The target is a glycolipid transfer protein domain-containing protein from Didymodactylos carnosus, and the sequence here may be just one domain of it. Its binding site is mostly helical, mixing hydrophobic side chains with charged and polar ones.

Target sequence: MASTEDNNYSLDKVYNTWQVVLREDGTVLLPEFIAAFRELIKFFDHLNIVFSFVSRDLVDKFVLIENLCKSEKYDYYKSVQTMLKYETSISSYDGTIALLRLLRALEFTYKFLQRSFLSETTKSTKTIAYETYKESLYKRHSKAVQWAVWAATNTLPKQQQLKQQLLKGEKEAGTVDKTFPIISNVYSAINNLYTEKDLLELVSL

The binder, a 115-residue nanobody, starts as: QVQLQESGGGLVQPGGSLRLSCAASGSLSNFLGMGWYRQPPGKQREWVATITYGGKVPYADSVKGRFAISRDNAKNTVYLQMNDLKPEDTAVYYCNALSLFSESWGQGTQVTVSS

The two are predicted to dock like this:
């Protein structure tokens, strides 16, 4: 796989990487998911210093799963399905927990970005972010963390600037309209797999 | 996962002072902030103080004016200075990293305020 020299967010890269994660037969490819999410989370590296902390918090989860995918046990980590089956069978949940945390982060990330792109002029980006946070991660956080997140949302750029940043690297008009349904479908597929195995609450945070 | 280790607890008389430390295995700049909680005997863990992005430092009403939280990023350490200690401050004190996607708690340090 060719190394990318560009550490910048690109919608085209997000589109191209996300469309290969979920196969038609329902298989969710795990290394491809990690690579795709790494491209998406680059968006937050450029918002402000607090949002770069979001991507830093996720790096350990990406690295953990990437190491498993490169280990002698790599065959068990080709898909989410095979990982969940394997780790359940040995009662060792390192990849399962890391992916659960990534799934929770993904729920916030894609919903915030999609809602910000689609929203009319009736809501600010900080309102959209905090409402999305309340629907997702909020319940898992102490009041101290909830307050810190609220403070961070006050530093978000205005809606028009955020929309322009989201479209950076777009090669064809309408790419964003194709991209978020793809991400949503991947999210739902993983969420369903965790639901089926009663794993959504494996760890509180 | 960051690992957190509290220290500095002990036995102290009412009106006394203690300084708790929380050493982190990773950089404190990777977090939104740090907090101190305590669990009094037979009670639920309760919030004490938080130091967050931008340096704001909210305190629980019961400790305001007596306790001061601070941090030293170079040492990856957060401190809780506790003055004018009262018997009701007796608890196991825990530090907590304000993390979005994982749990980060220390093991706790016992503070006992007794004559």
């Amino acid at each position: 796989m060719a190394s990318t020299e560009d550490n910048n967010y690109s919608l085209d890269k997000v589109y191209n990487t996300w469309q290969v994660v979920l196969r038609e037969d329902g298989t969710v490819l795990l290394p491809e998911f990690i690579a795709a999410f790494r491209e998406l989370i680059k968006f937050f590296d450029h918002l402000n210093i607090v949002f770069s902390f979001v991507s830093r918090d996720l790096v350990d989860k990406f690295v953990l799963i990437e190491n498993l995918c490169k280990s002698e046990k790599y065959d068990y980590y080709k898909s989410v399905q095979t990982m969940l089956k394997y780790e359940t069978s040995i009662s060792s949940y390192d990849g399962t927990i890391a992916l659960l945390r990534l799934l929770r982060a993904l729920e916030f990330t894609y919903k915030f970005l999609q809602r910000s792109f689609l929203s009319e002029t009736t809501k600010s980006t900080k309102t959209i972010a905090y409402e999305t946070y309340k629907e997702s991660l909020y319940k898992r956080h102490s009041k101290a963390v909830q307050w810190a997140v609220w403070a961070a949302t006050n530093t978000l750029p205005k809606q028009q600037q955020l929309k322009q940043q989201l479209l950076k690297g777009e090669k064809e008009a309408g790419t964003v309209d194709k991209t978020f349904p793809i991400i949503s479908n991947v999210y739902s597929a993983i969420n369903n797999l965790y639901t089926e195995k009663d794993l959504l609450e494996l760890v509180s945070l | 996962q960051v690992q957190l280790q509290e220290s500095g607890g002990g036995l102290v008389q009412p009106g006394g002072s203690l300084r708790l430390s929380c050493a982190a295995s990773g950089s404190l700049s990777n977090f939104l902030g740090m907090g101190w909680y305590r669990q009094p005997p037979g009670k639920q863990r309760e919030w004490v103080a938080t130091i967050t992005y931008g340096g704001k430092v909210p305190y629980a009403d019961s400790v305001k004016g007596r306790f001061a939280i601070s941090r030293d990023n170079a040492k990856n350490t957060v401190y809780l200075q506790m003055n004018d200690l009262k018997p009701e401050d007796t608890a196991v004190y825990y530090c907590n990293a304000l993390s979005l996607f994982s749990e980060s708690w220390g093991q706790g340090t016992q503070v006992t305020v007794s004559s």

Numbering runs sequentially along each chain and follows no antibody scheme. Nothing here is measured: structures and outcomes alike are computed predictions. Each mutant is compared with the parent sequence, the best design up to that point.

## L to Q at position 32

Would L to Q at position 32 make the binder better? Probably not; it looks far worse. In CDR1, L32 rests against the target's A148 and V149, and with glutamine there is no reliably predicted complex. A polar amide probably suits this greasy patch poorly.

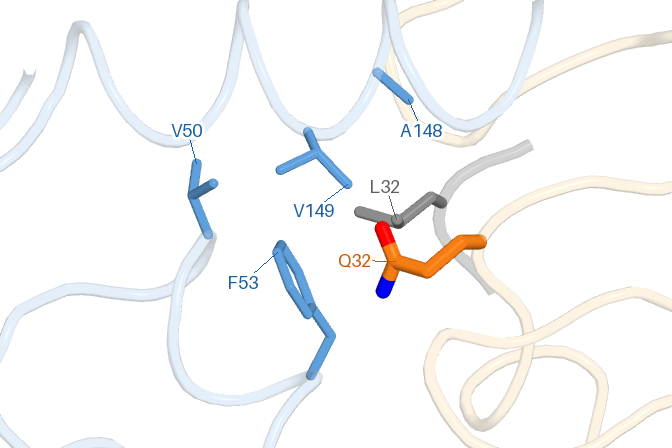
L to Q at position 32, with the old side chain gray, the new one orange and target residues V50, F53, A148 and V149 blue. Only one of the repeated predictions is pictured each time, with dashes for its possible hydrogen bonds; the description keeps to bonds found in a majority of the models.

## F to W at position 101

Would the binder bind better or worse after F to W at position 101? Neither; it is predicted to be similar, so phenylalanine stays. Both rings at this CDR3 position touch the target's D57, L58, A105 and L137, though tryptophan gives up target V54 and the backbone hydrogen bonds to target D57 and R101. The pocket seems to tolerate a larger aromatic without rewarding it.

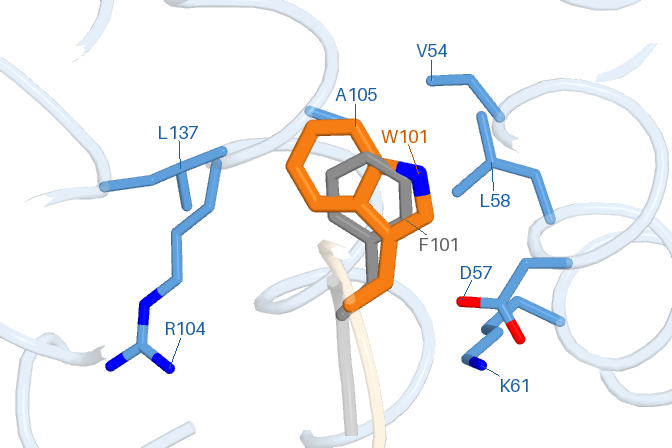
F to W at position 101, among target residues V54, D57, L58, A105 and L137.

## K to Y at position 56

What is K to Y at position 56 likely to do to binding? Likely enhance it, and this mutant becomes the parent sequence. The CDR2 lysine only grazes the target's W147, whereas tyrosine lies against target W150, plausibly a better match of ring with ring. Elsewhere, the binder's E103 trades contact with target L205 for a hydrogen bond to target S142.

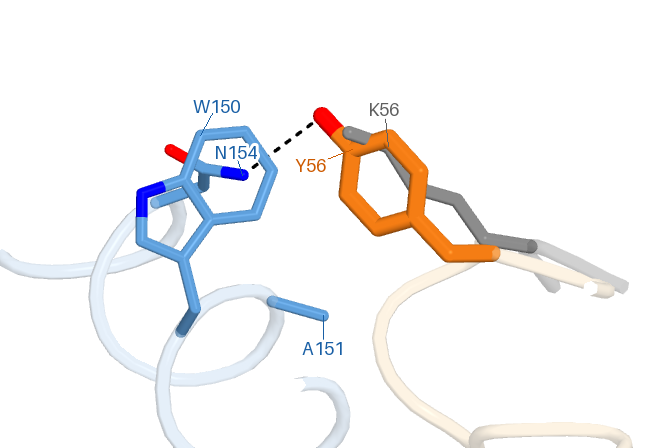
K to Y at position 56, with the old binder laid onto the new pose, near target W150, A151 and N154.

## L to Q at position 32, alongside Y56

Suppose you are weighing an order for L to Q at position 32 in this new background: does it bind better or worse? Far worse, by prediction. L32 now leans on the target's F53, and glutamine again leaves the binder without a convincing placement. The position appears to need hydrophobicity with either set of neighbours.

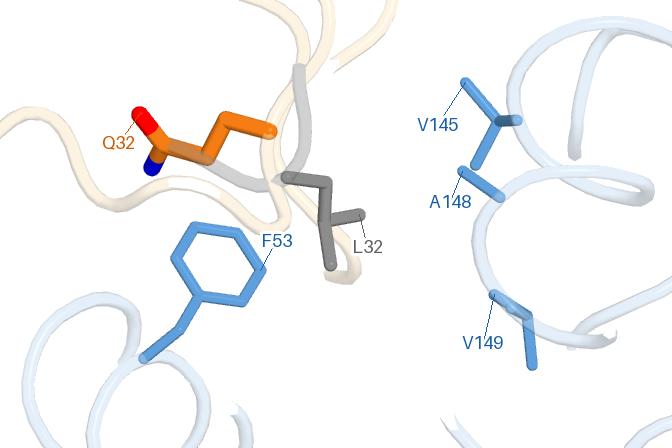
L to Q at position 32, beside target F53, V145, A148 and V149.

## Y to S at position 56

How does Y to S at position 56 stack up against the parent sequence? Behind it in predicted binding. Serine loses the target's W150 and only brushes W147, much as lysine does, and the binder's E103 loses its hydrogen bond. This suggests that the earlier gain comes from adding tyrosine more than from removing a charge.

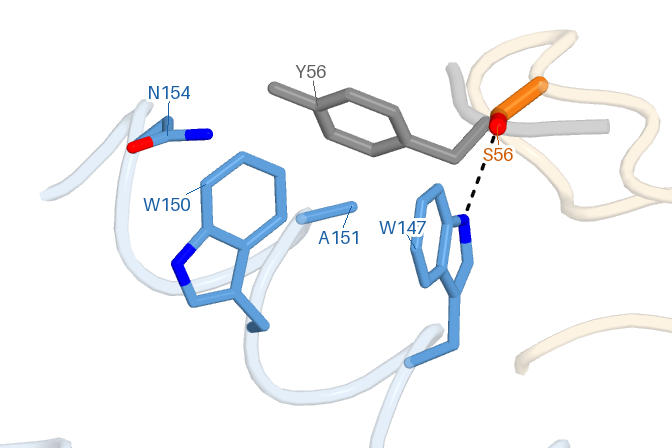
Y to S at position 56, near target W147, W150 and A151.

## L to I at position 98

Would L to I at position 98 improve the binder? Probably, yes, and the change is carried forward. Both CDR3 side chains sit on the target's A144 and V145. Elsewhere, the binder's N30 gains a hydrogen bond to target D60, while its L32 and F101 shed some packing. Isoleucine's branch near the backbone may settle the loop differently, but the contacts offer no clear explanation.

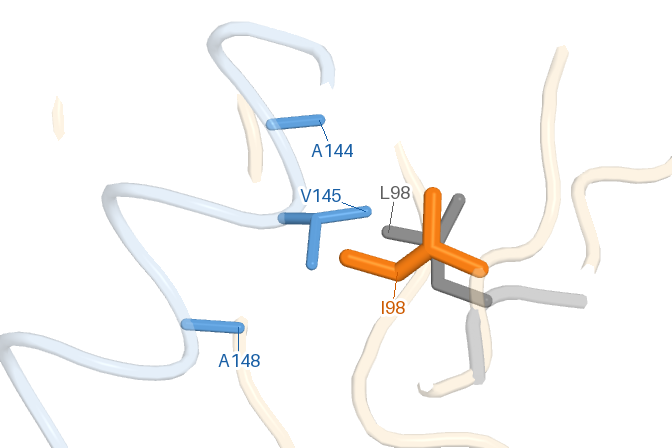
L to I at position 98, with target A144, V145 and A148.

## F to E at position 101

Is binding better or worse after F to E at position 101? Much worse, the prediction says, with no dependable bound arrangement. The binder's F101 nestles among the target's D57, L58, K61 and R101. Despite the positive charges nearby, glutamate probably cannot replace a ring lying against leucine and the carbon stems of those charged residues.

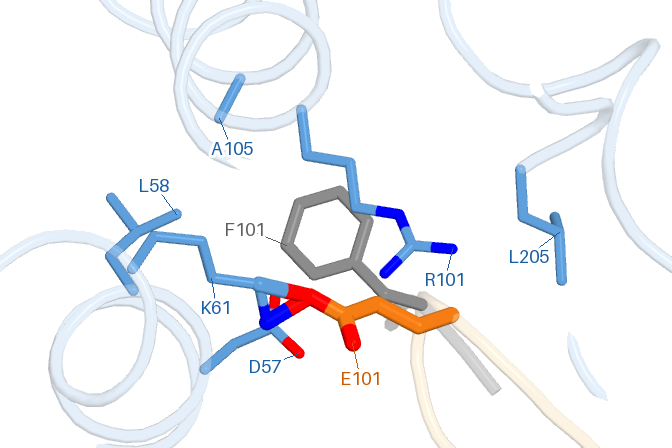
F to E at position 101, among target D57, L58, K61 and R101.

## F to W at position 31

What should we expect F to W at position 31 to do to binding? Likely nothing, and the parent sequence stands. Either CDR1 ring only skims the target's F53, so extra bulk seems to have little to work with. The hydrogen bond from binder N30 to target D60 disappears at no evident cost.

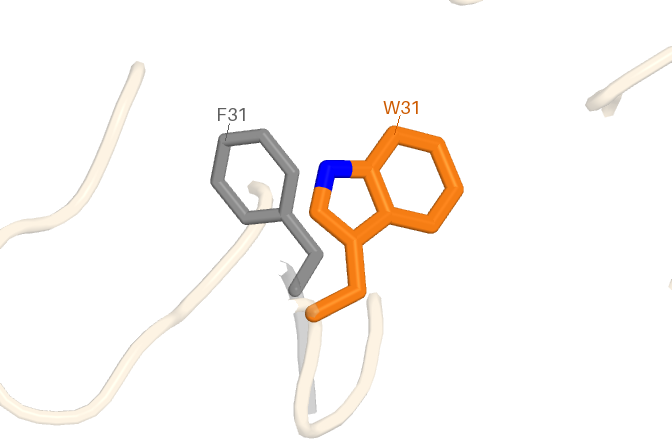
F to W at position 31, with no target residue close enough to draw.

## I to D at position 98

If you ordered I to D at position 98, would it bind better or worse than the parent sequence? Worse; predicted binding drops sharply. Aspartate keeps the target's V145 and hydrogen bonds to its S142, but loses A144. The binder shifts, and its W47, T52 and Y53 each lose a contact. One hydrogen bond probably cannot repay the cost of putting a charge on this nonpolar surface.

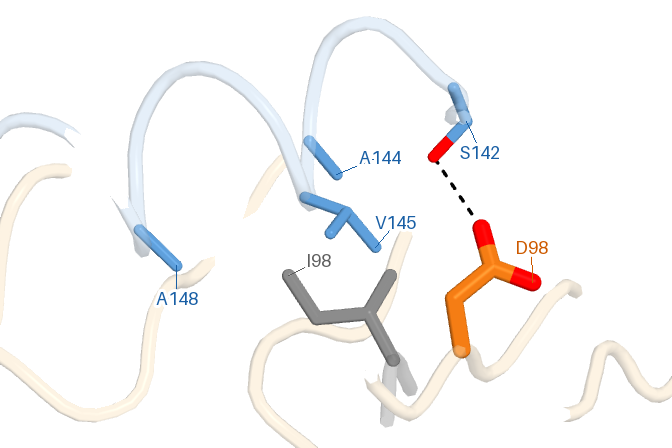
I to D at position 98, beside target S142, A144, V145 and A148.

## Y to N at position 56

Where does Y to N at position 56 stand against the parent sequence? Behind it, as modelled. Tyrosine now spans the target's W147, W150 and A151. Asparagine touches A151 and hydrogen bonds to its backbone but leaves both tryptophans, which again points to the value of a broad aromatic face.

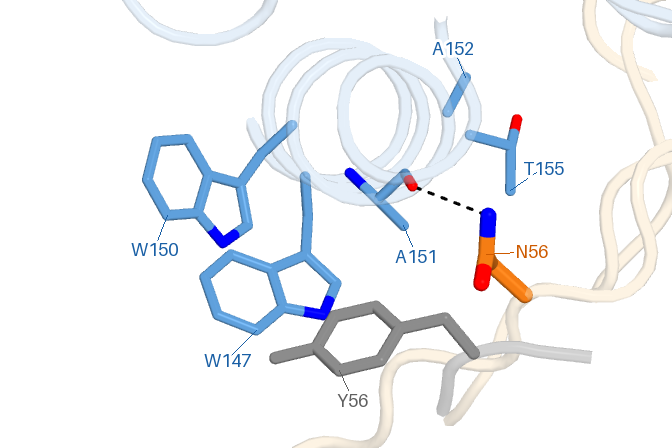
Y to N at position 56, near target W147, W150 and A151.

## T to E at position 52

Would T to E at position 52 make for a better binder? Probably not; it looks much worse. In CDR2, T52 fits against the target's A148 and A151, and glutamate retains only A148. The binder's Y53 also loses target I49. A long, charged side chain may be hard to accommodate so close to the helix.

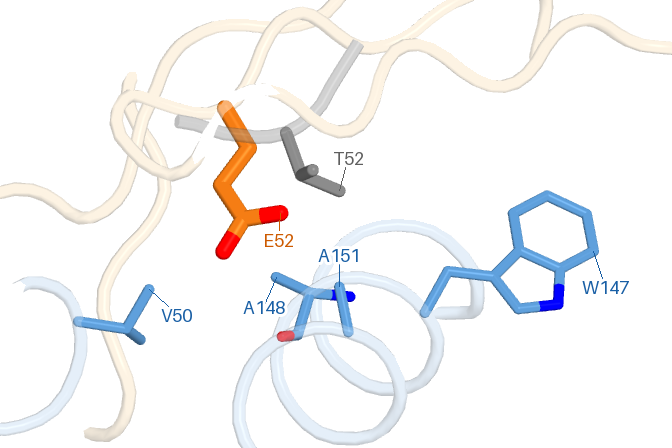
T to E at position 52, with target V50, W147, A148 and A151.

## P to Y at position 58

Would P to Y at position 58 strengthen or weaken binding? Neither; it is expected to be similar, and proline stays. This CDR2 proline touches the target's W147, while tyrosine reaches W150 and A151 too. However, the binder's Y56 loses both tryptophans, so the new ring seems merely to take over its neighbour's job.

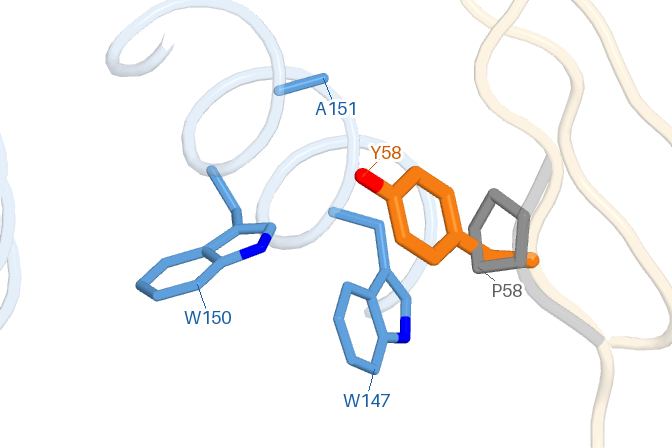
P to Y at position 58, beside target W147, W150 and A151.

## F to K at position 101

What is the likely effect of F to K at position 101? A large loss of predicted binding. The ring's contacts with target D57, L58, K61 and R101 give way to a complex too uncertain to interpret. Lysine could in principle pair with D57, but it lacks a flat face and would sit near two positive residues.

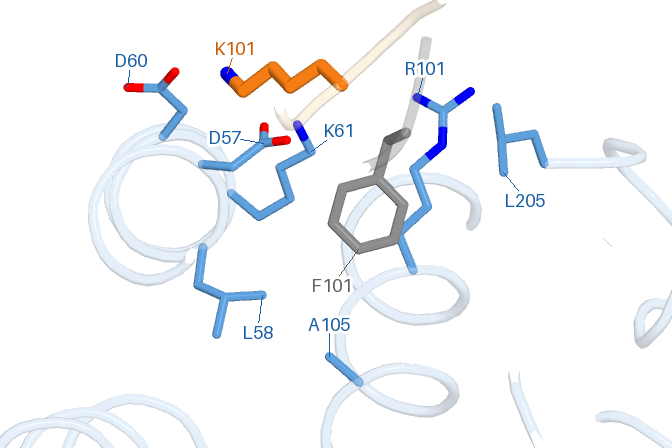
F to K at position 101, with the mutant laid onto the parent's pose, near target D57, L58, K61 and R101.

## F to R at position 101

Say you are considering ordering F to R at position 101: better or worse than the parent sequence? Worse; computed binding falls steeply, and no trustworthy pose emerges. Arginine has a flat end, but a charged one, which apparently cannot stand in for phenylalanine against target L58 and its neighbours.

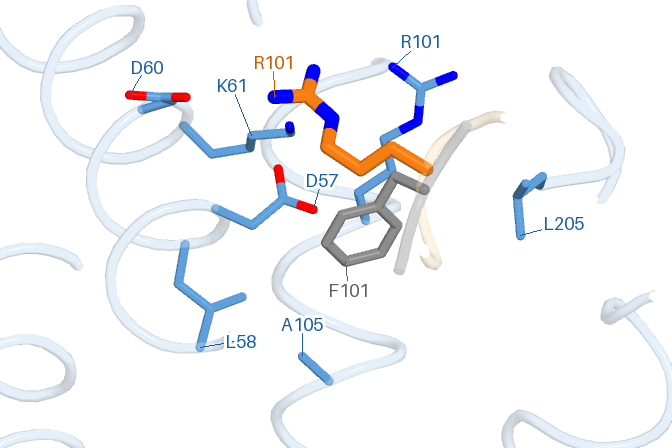
F to R at position 101, with the mutant laid onto the parent's pose, near target D57, L58, D60 and K61.

## F to Y at position 101

How does F to Y at position 101 compare with the parent sequence? Far behind it in predicted binding. Tyrosine keeps the target's D57 and L58 but loses its K61 and R101, and the binder's N30 and Y53 lose contacts too. Since the larger tryptophan is tolerated in an earlier background, the trouble may be the polar hydroxyl at the ring's tip more than size.

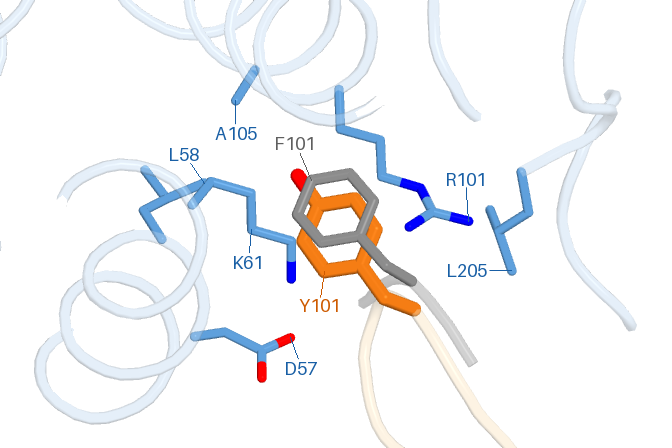
F to Y at position 101, among target D57, L58, K61 and R101.

## T to M at position 52

Would T to M at position 52 help the binder? Probably not; it looks far worse. Like glutamate, methionine keeps the target's A148 and loses A151. The binder's Y56 also parts from target W150, and its P58 from target W147. With charged and nonpolar replacements both faring badly, length is the likelier problem.

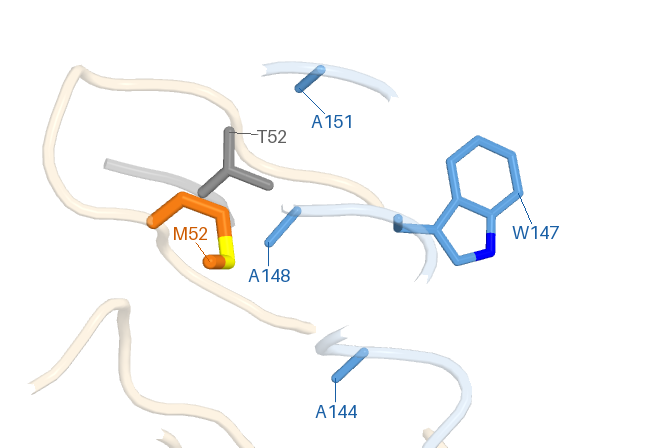
T to M at position 52, with target A144, W147, A148 and A151.

## L to I at position 100

Would the binder hold on better or worse after L to I at position 100? Better, by prediction, and the change is kept. The CDR3 leucine makes a backbone hydrogen bond to the target's H141. Isoleucine preserves it and adds packing against target V54 and H141, suggesting that its branching fits this spot more snugly.

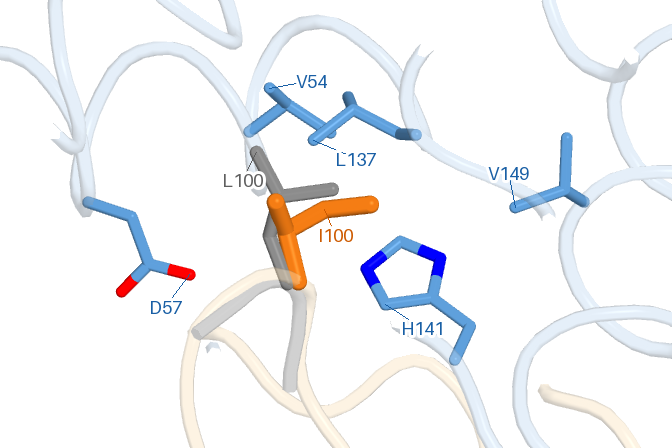
L to I at position 100, among target V54, D57, L137 and H141.

## What the target wants

The best design combines K to Y at position 56, L to I at position 98 and L to I at position 100. It is predicted to bind far better than the start, with a confidently modelled interface.

Final sequence: QVQLQESGGGLVQPGGSLRLSCAASGSLSNFLGMGWYRQPPGKQREWVATITYGGYVPYADSVKGRFAISRDNAKNTVYLQMNDLKPEDTAVYYCNAISIFSESWGQGTQVTVSS

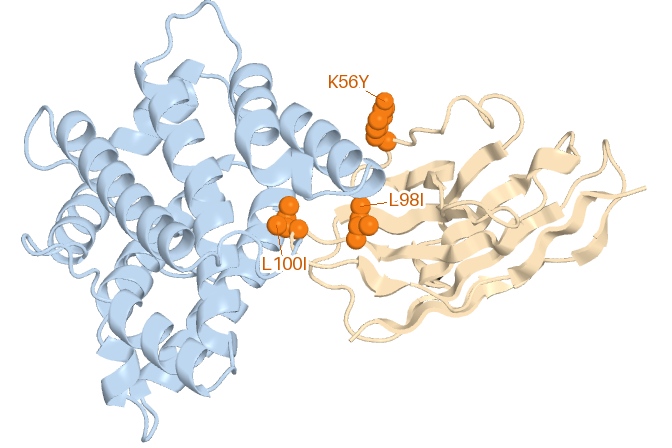
The whole final complex, with the target pale blue, the binder pale orange and the changed side chains as orange spheres.

The predictions favor a largely hydrophobic interface with closely fitted shapes. In CDR3, that means isoleucine at 98 against target A144 and V145, isoleucine at 100 against target V54 and H141, and phenylalanine at 101 in the pocket around target L58. In CDR2, they favor an aromatic at 56 across target W147 and W150, and a compact threonine at 52 against target A148. In CDR1, they favor keeping leucine at 32.

They weigh against a charge at 98 or 101, tyrosine at 101, glutamine at 32, long side chains at 52 and small polar ones at 56. Larger rings at 31, 58 and 101 bring no predicted gain, and new hydrogen bonds at 56 and 98 do not appear to make up for lost packing.